# Reading a minibinder interface, edit by edit

A methionine lies among valine and leucine side chains on a helix of our target, 2-amino-4-hydroxy-6-hydroxymethyldihydropteridine pyrophosphokinase from Bacteroidota. Charged and polar residues border this nonpolar patch, which an 81-residue minibinder faces with its first and third helices.

Target sequence: MNRTILLLGGNLGDRIANLQKAVELIQEKVGQVLSCSKFYETAPWGNPDQPDFINQALVVDTPLRPVQLMLALLEIEKSIGRIRHEKWGSRLIDIDIIFYNDAIIEVHSLQIPHPRMQKRRFVLVPIAEIAPSWVHPELKQDIGNLLASCEDSLEVRPMSSTAQS

Starting binder sequence: SREARERRELMDDITIIINFIEEQLGLGGMTKKGVRKLKIFKKQLQVLRAKARAGGSVPVILKAVTDVFTELVEVMEEEKQ

Predicted starting complex, target first:
Amino acid sequence: MNRTILLLGGNLGDRIANLQKAVELIQEKVGQVLSCSKFYETAPWGNPDQPDFINQALVVDTPLRPVQLMLALLEIEKSIGRIRHEKWGSRLIDIDIIFYNDAIIEVHSLQIPHPRMQKRRFVLVPIAEIAPSWVHPELKQDIGNLLASCEDSLEVRPMSSTAQS
Amino acid sequence: SREARERRELMDDITIIINFIEEQLGLGGMTKKGVRKLKIFKKQLQVLRAKARAGGSVPVILKAVTDVFTELVEVMEEEKQ
């Protein structure tokens, strides 16, 4: 059994519904979801005409090896596009592997830990909520420390419960 | 042994990638160019798996499999957009 941290993101369509469906499919096809962060909203970097992104971090236990995990996640991304009959298809969601155990994997298409994650608040903030003590295997610092030293100024704000709005 | 375990894991990963390609081809919805590339990748991976089973160099075969996998992911990303 392997422990992985995944980051879900999207800025198209019904963003919350898409991320919720992704979590359901991850539990069905990938493994046990142990923790989910809140949804966090960020402005689209570099293009103000795009809708805001939302991100959510997951801690997942999986029997899948890294290649198998990446392929399963690609299938989930594509499936959400097909199920949600929308003009952007599989671009409705991105699922990134941030950590996989303490592995360091540097294949061009499969890089774990996710490259430059320590410079991106939209990655660090949701992970710090659910796994602040997780140690980056290359940088030898935990996520809480990486977030505290991160110089990225991008606003990352938790989404409030919509049931009261 | 370590080498035997590494060879087994390599062959298992190759099989996983081949199965993924077969599933994508069966679902449909890809461009003709994408389908053609996936069929080529499948053939390449079948040859590499046979070389691994026959005792070929694990590091050499792993490098080749990694290159095919990289191209496969690039094609899947192109088909997503």

Every complex here is a model, and every binding outcome is a prediction rather than a measurement. Each design makes one edit to the baseline, the best binder up to that point.

## 1. Lys80 to Thr

What happens when binder helix 3 gives up a positive charge through Lys80 to Thr?

Result: The edit is predicted to be tolerated, and the baseline stays. Lys80 forms a salt bridge with target Glu77 and rests against target Ser90, whereas threonine finds no lasting partner. The lysine's contacts apparently bring little net benefit.

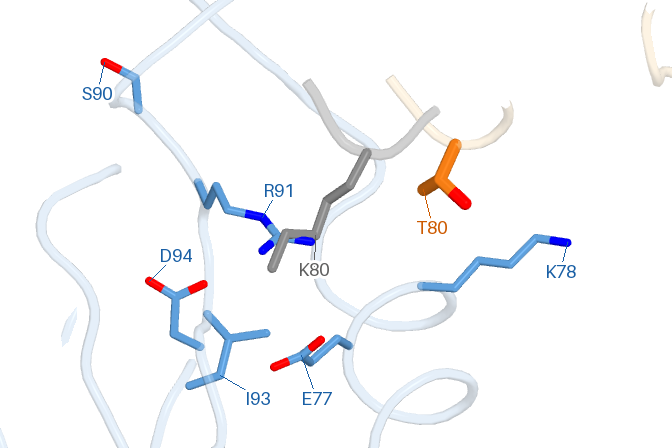
Lys80 to Thr, with the old side chain gray, the new one orange, and target residues including Glu77, Lys78 and Ser90 blue. These views use one predicted model apiece and draw its polar contacts as dashes; some don't hold up in repeat predictions, and the text doesn't count them.

## 2. Phe69 to Leu

How does the complex respond to Phe69 to Leu, which removes an aromatic ring from helix 3?

Result: The modelled interaction is about as strong as before, so Phe69 remains. The ring spans target Val67, Met70, Leu71 and Leu110, while leucine reaches only Met70. Binder Thr70 also leaves target Ser109, and binder Lys80 loses its salt bridge. The contacts do not explain why these losses cost so little.

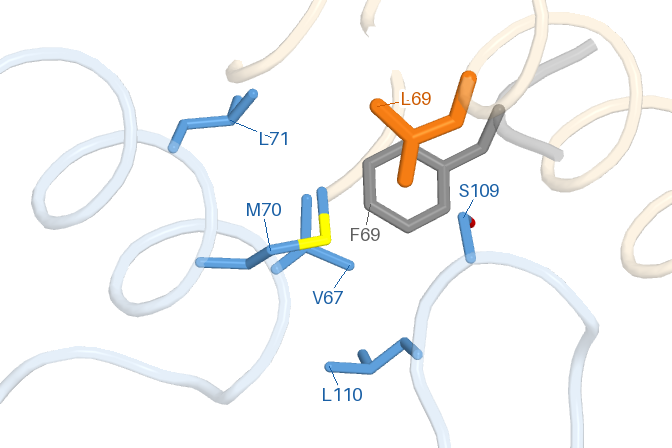
Phe69 to Leu beside target Val67, Met70, Leu71 and Leu110.

## 3. Asp13 to Thr

What follows from Asp13 to Thr, which takes a negative charge off helix 1?

Result: Predicted stability is essentially unchanged, and Asp13 stays. A salt bridge with target Arg65 gives way to packing against target Val67. Threonine has a methyl group suited to such a neighbour, so one interaction may offset the other.

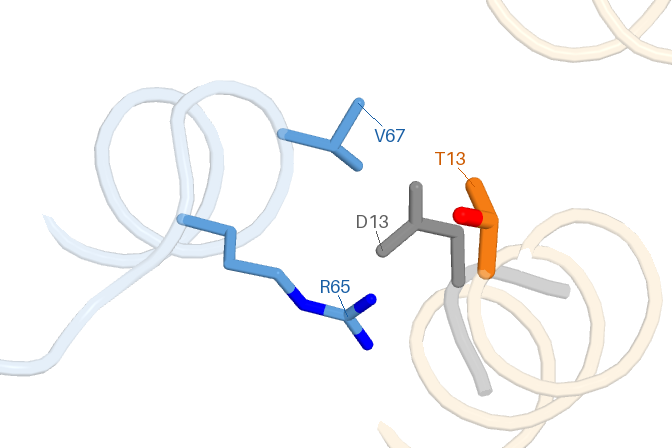
Asp13 to Thr near target Arg65 and Val67.

## 4. Thr66 to Val

Does it matter when Thr66 to Val swaps a hydroxyl for a methyl on helix 3?

Result: The swap is predicted to be neutral and is not kept. These similarly shaped side chains both lie against target Val107, which suggests that the contact does not depend on the hydroxyl.

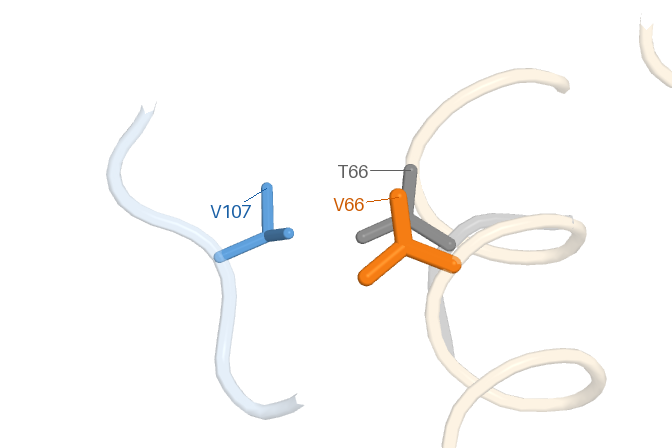
Thr66 to Val next to target Val107.

## 5. Ile17 to Arg

What does Ile17 to Arg do by placing a long, charged side chain on helix 1?

Result: It is predicted to destabilize the complex greatly, and Ile17 is retained. Isoleucine sits against target Val67, but the arginine design cannot be placed reliably, so its contacts are unknown. A plausible cause is the cost of drawing a charge out of water onto a nonpolar surface.

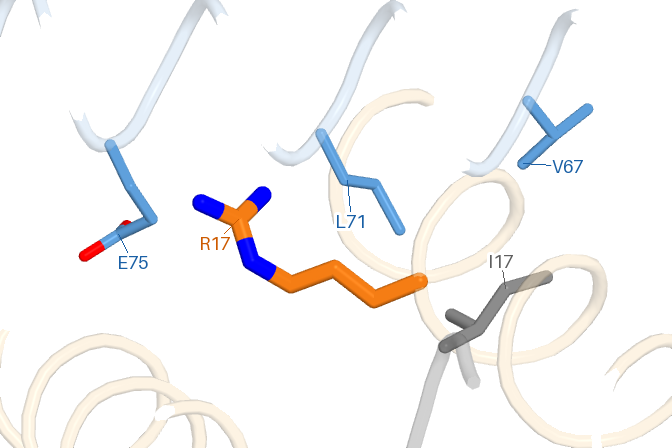
Ile17 to Arg with target Val67, Leu71 and Glu75.

## 6. Gly29 to Asp

What is the effect of Gly29 to Asp in a binder loop?

Result: The modelled interaction gets stronger, and Asp29 enters the baseline. Glycine has no persistent contact with the target, while aspartate forms a salt bridge with target Lys78. The gain probably comes from recruiting this loop into the interface.

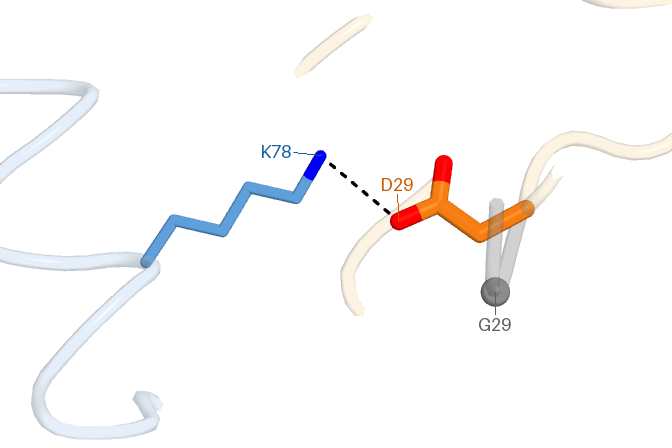
Gly29 to Asp beside target Lys78.

## 7. Lys80 to Met

With Asp29 in place, how does Lys80 to Met fare?

Result: This edit is predicted to stabilize the complex greatly and is carried forward. In this baseline, Lys80 pairs with target Glu77 but also lies against target Lys78, another positive residue. Methionine gives up the salt bridge and keeps the Lys78 contact. Its flexible, uncharged chain may suit the hydrocarbon stem of that lysine while avoiding repulsion. Charge removal alone seems insufficient, since threonine brought no gain in design 1, although that binder lacked Asp29.

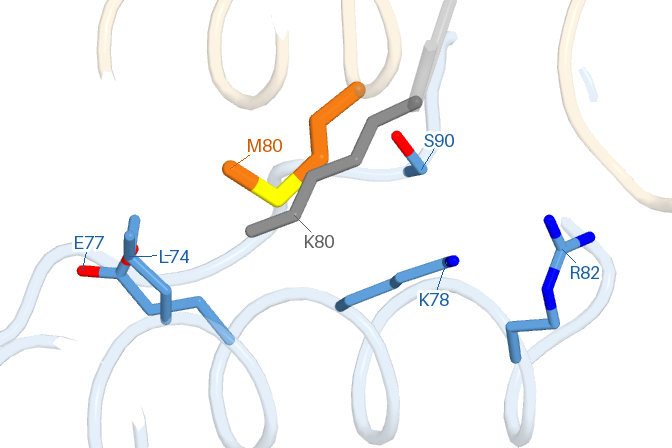
Lys80 to Met among target Leu74, Glu77, Lys78 and Arg82.

## 8. Met80 to Gln

What if Met80 to Gln makes this side chain polar at a similar length?

Result: The edit is predicted to be damaging, so Met80 stays. Both residues touch target Lys78, and the difference may lie in chemistry: an amide is costly to shield from water unless it gains a hydrogen bond in return.

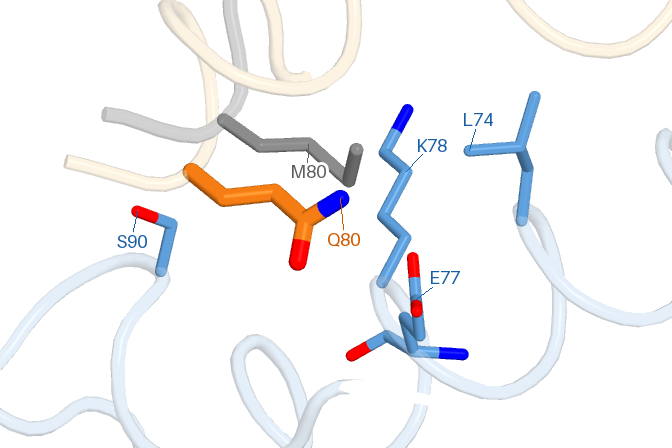
Met80 to Gln near target Leu74, Glu77 and Lys78.

## 9. Glu23 to Tyr

How does Glu23 to Tyr, an acid replaced by a ring on helix 1, affect the complex?

Result: Modelled binding holds level, and the baseline keeps Glu23. The glutamate sits near the like charge of target Glu75, and tyrosine packs against that residue instead. This looks helpful on paper, but water may already screen the repulsion.

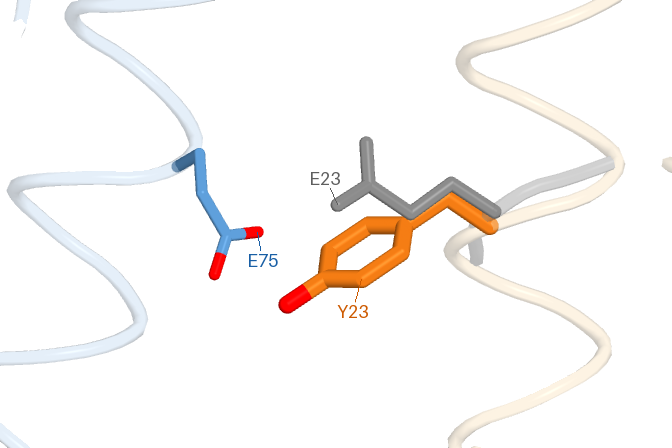
Glu23 to Tyr alongside target Glu75.

## 10. Met80 to Trp

What comes of adding bulk to helix 3 with Met80 to Trp?

Result: The modelled interaction gets weaker, and the edit is dropped. Tryptophan keeps the contact with target Lys78 and also reaches target Glu75, but binder Gln24 loses its hydrogen bond to Lys78. Making room for the rigid ring may disturb more than its added surface repays.

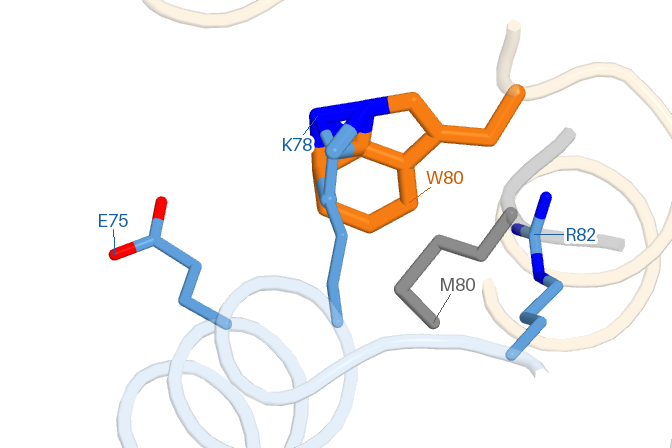
Met80 to Trp near target Glu75, Lys78 and Arg82, with the old binder superimposed on the new pose.

## 11. Ile16 to Tyr

What comes of adding bulk to helix 1 with Ile16 to Tyr?

Result: The edit is predicted to be highly advantageous, and Tyr16 joins the baseline. Isoleucine meets only target Gln68, whereas tyrosine also covers target Leu64 and Leu71.

Its neighbours adjust too. Binder Asp13 leaves target Val67, settles against target Arg65 and hydrogen-bonds to Gln68, while binder Ile17 gains contact with Leu71. The broad ring probably helps both by covering nonpolar surface and by seating this part of the helix more closely.

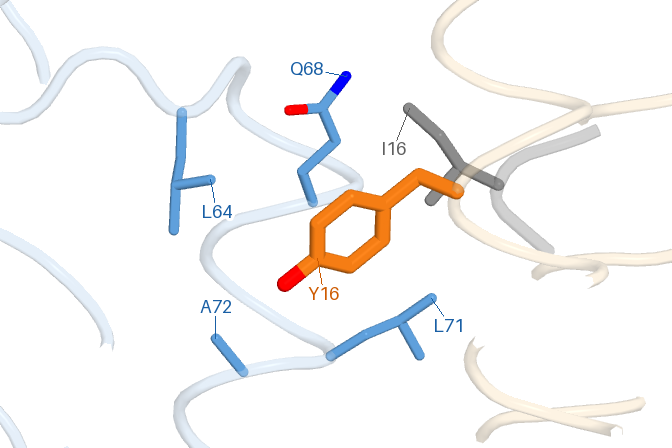
Ile16 to Tyr with target Leu64, Gln68, Leu71 and Ala72.

## 12. Thr31 to Met

Does a longer side chain in the binder loop, from Thr31 to Met, make a difference?

Result: No appreciable change is predicted, and Thr31 remains. Neither residue stays in touch with the target, so the extra nonpolar surface seems to go unused.

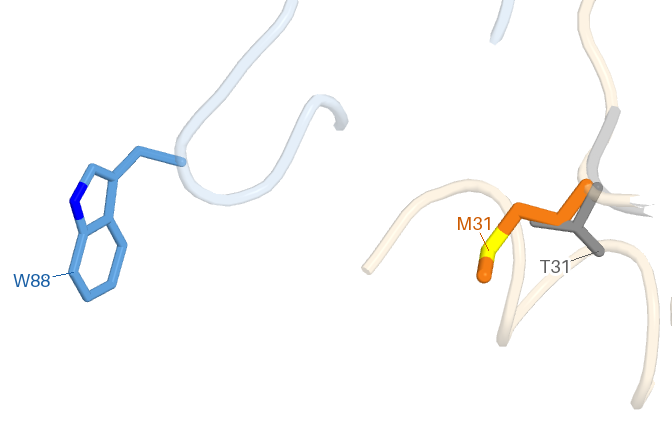
Thr31 to Met, shown with target Trp88.

## 13. Ile17 to Tyr

How does Ile17 to Tyr fare, right beside the binder's Tyr16?

Result: The modelled interaction gets much weaker, so Ile17 stays. Either residue touches target Val67 and Leu71, but helix 3 changes its contacts. Binder Leu72 now meets target Leu71, while binder Thr66 and Thr70 lose their packing against target Val107 and Ser109, respectively. The larger ring may act as a wedge that shifts the binder away from this part of the target.

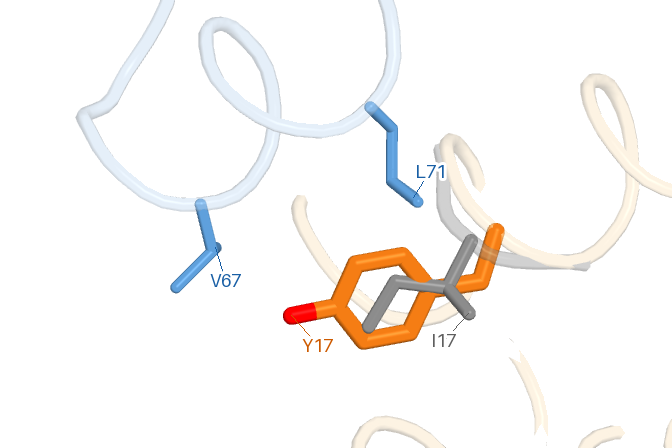
Ile17 to Tyr beside target Val67 and Leu71.

## 14. Met80 to Thr

What does shortening a side chain through Met80 to Thr do in the current baseline?

Result: It is predicted to be tolerated, without a gain that would displace Met80. Methionine here lies against target Glu77 and Lys78, and threonine retains only Lys78. Length is therefore apparently dispensable in this setting. The contacts leave it unclear why threonine matches methionine now yet only matched lysine in design 1, though the binder has changed in between.

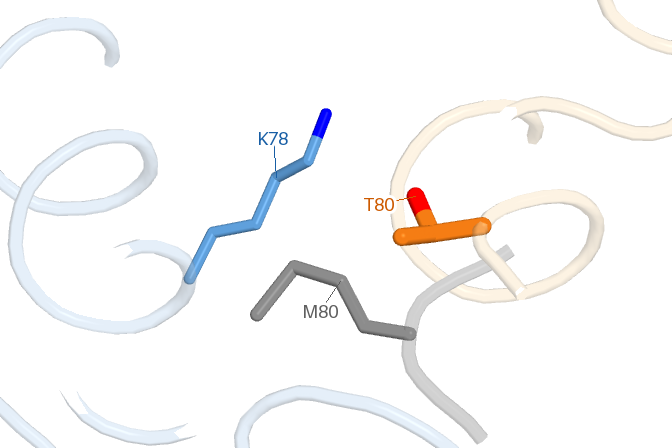
Met80 to Thr near target Lys78, with the old binder overlaid on the new pose.

## 15. Thr66 to Gln

What happens when Thr66 to Gln puts a longer polar side chain on helix 3?

Result: Predicted stability stays about the same, and Thr66 is kept. Glutamine rests on target Val107 as threonine and valine do, suggesting that this contact makes few demands on shape or polarity.

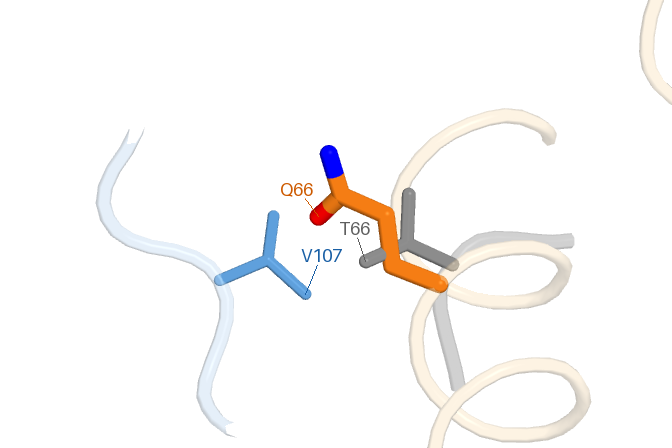
Thr66 to Gln next to target Val107.

## 16. Asp12 to Glu

How does the complex respond when Asp12 to Glu lengthens an acidic side chain on helix 1?

Result: The edit is predicted to be neutral and is left out. Aspartate only grazes target Gln68, and glutamate brushes both Gln68 and target Arg65. The added reach seems insufficient to produce a firm charge pair.

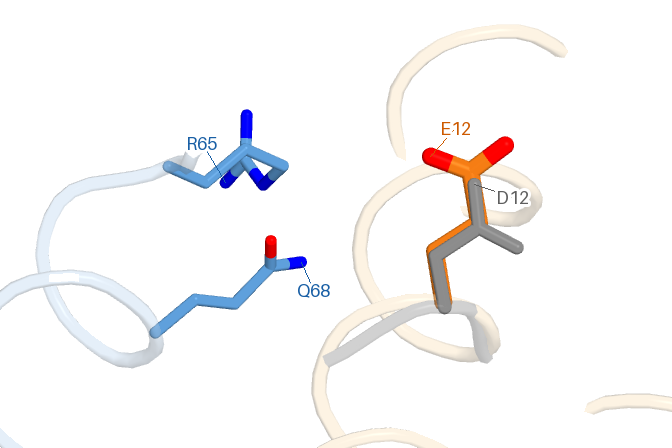
Asp12 to Glu near target Arg65 and Gln68.

## 17. Asp13 to Leu

What follows when Asp13 to Leu makes this helix 1 position nonpolar?

Result: A large destabilization is predicted, and Asp13 remains. Aspartate packs and forms a salt bridge with target Arg65, and it hydrogen-bonds to target Gln68. Leucine trades all this for contact with target Val67, and binder Thr70 stops packing against target Ser109.

Threonine also moved to Val67 in design 3, with no predicted penalty. Leucine's bulk may be harder to fit, or Asp13 may matter more with the contacts it gained alongside Tyr16. These designs cannot separate the two explanations.

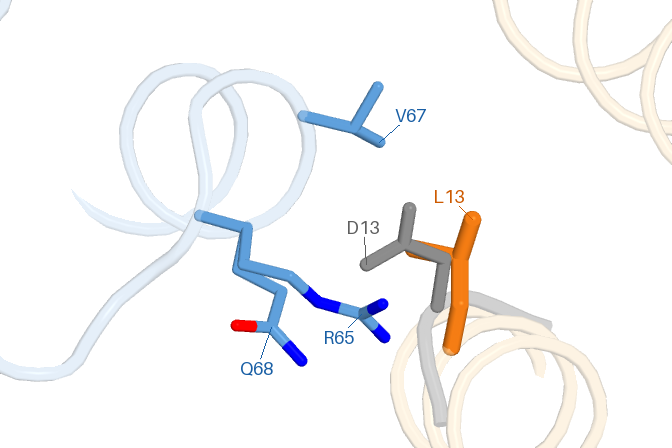
Asp13 to Leu among target Arg65, Val67 and Gln68.

## 18. Asp29 to Trp

What is the effect of Asp29 to Trp, which exchanges a charge in the binder loop for a large ring?

Result: The modelled interaction is comparable in strength, so Asp29 stays. Salt bridges with target Lys78 and Arg82 give way to packing against Lys78. Binder Gln24 switches its hydrogen bond from Lys78 to target Glu75, and binder Glu77 comes near the target's own Glu77. The ring's packing may compensate for the lost charge pairs.

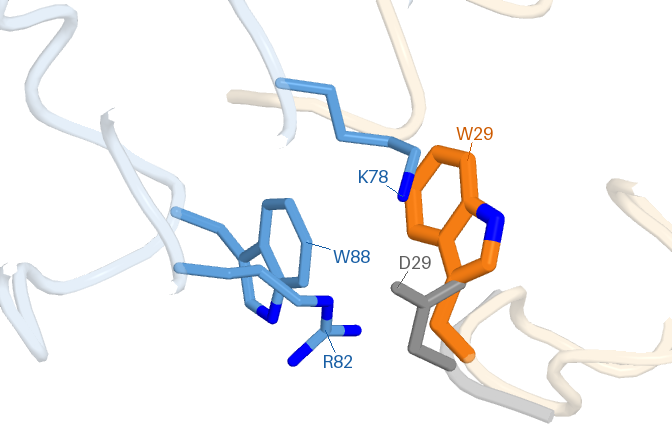
Asp29 to Trp with target Lys78, Arg82 and Trp88.

## The overall best design

The best design combines Ile16 to Tyr, Gly29 to Asp and Lys80 to Met. It is predicted to form a far more stable complex than the starting binder, and its interface is modelled with confidence.

Final binder sequence: SREARERRELMDDITYIINFIEEQLGLGDMTKKGVRKLKIFKKQLQVLRAKARAGGSVPVILKAVTDVFTELVEVMEEEMQ

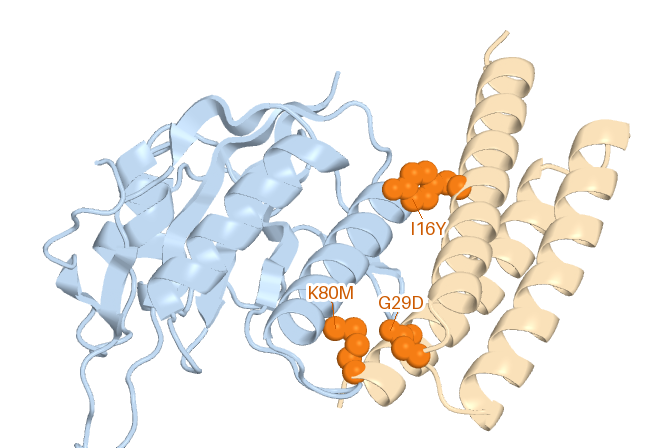
The whole final complex, with the target pale blue, the binder pale orange, and the edited side chains Tyr16, Asp29 and Met80 as orange spheres.

## What this target wants from a binder

The predictions favor close nonpolar packing over target Leu64, Val67 and Leu71, supplied by a broad tyrosine ring at binder position 16 and a compact isoleucine at 17. Binder Phe20, Phe69 and Val73 extend the cover across target Met70, Leu71 and Leu74, while binder Thr66 and Thr70 meet the target stretch from Val107 to Ser109. Position 69 accepts leucine and position 66 accepts valine or glutamine. Positions 20, 70 and 73 are untested.

Around this patch, the models favor engaging the target's positive residues. Binder Glu9 and Asp13 pair with target Arg65, and binder Asp29 pairs with target Lys78 and Arg82, although tryptophan serves about as well at 29. Lys78 also takes a hydrogen bond from binder Gln24 and packs against binder position 80, where methionine is favored and threonine is comparable in the final setting.

The predictions argue most strongly against arginine or tyrosine at binder position 17 and leucine at 13, and also against glutamine, tryptophan or a return to lysine at 80. They tend to favor added bulk where it covers new target surface while preserving the hydrogen bonds and overall packing of the rest of the interface.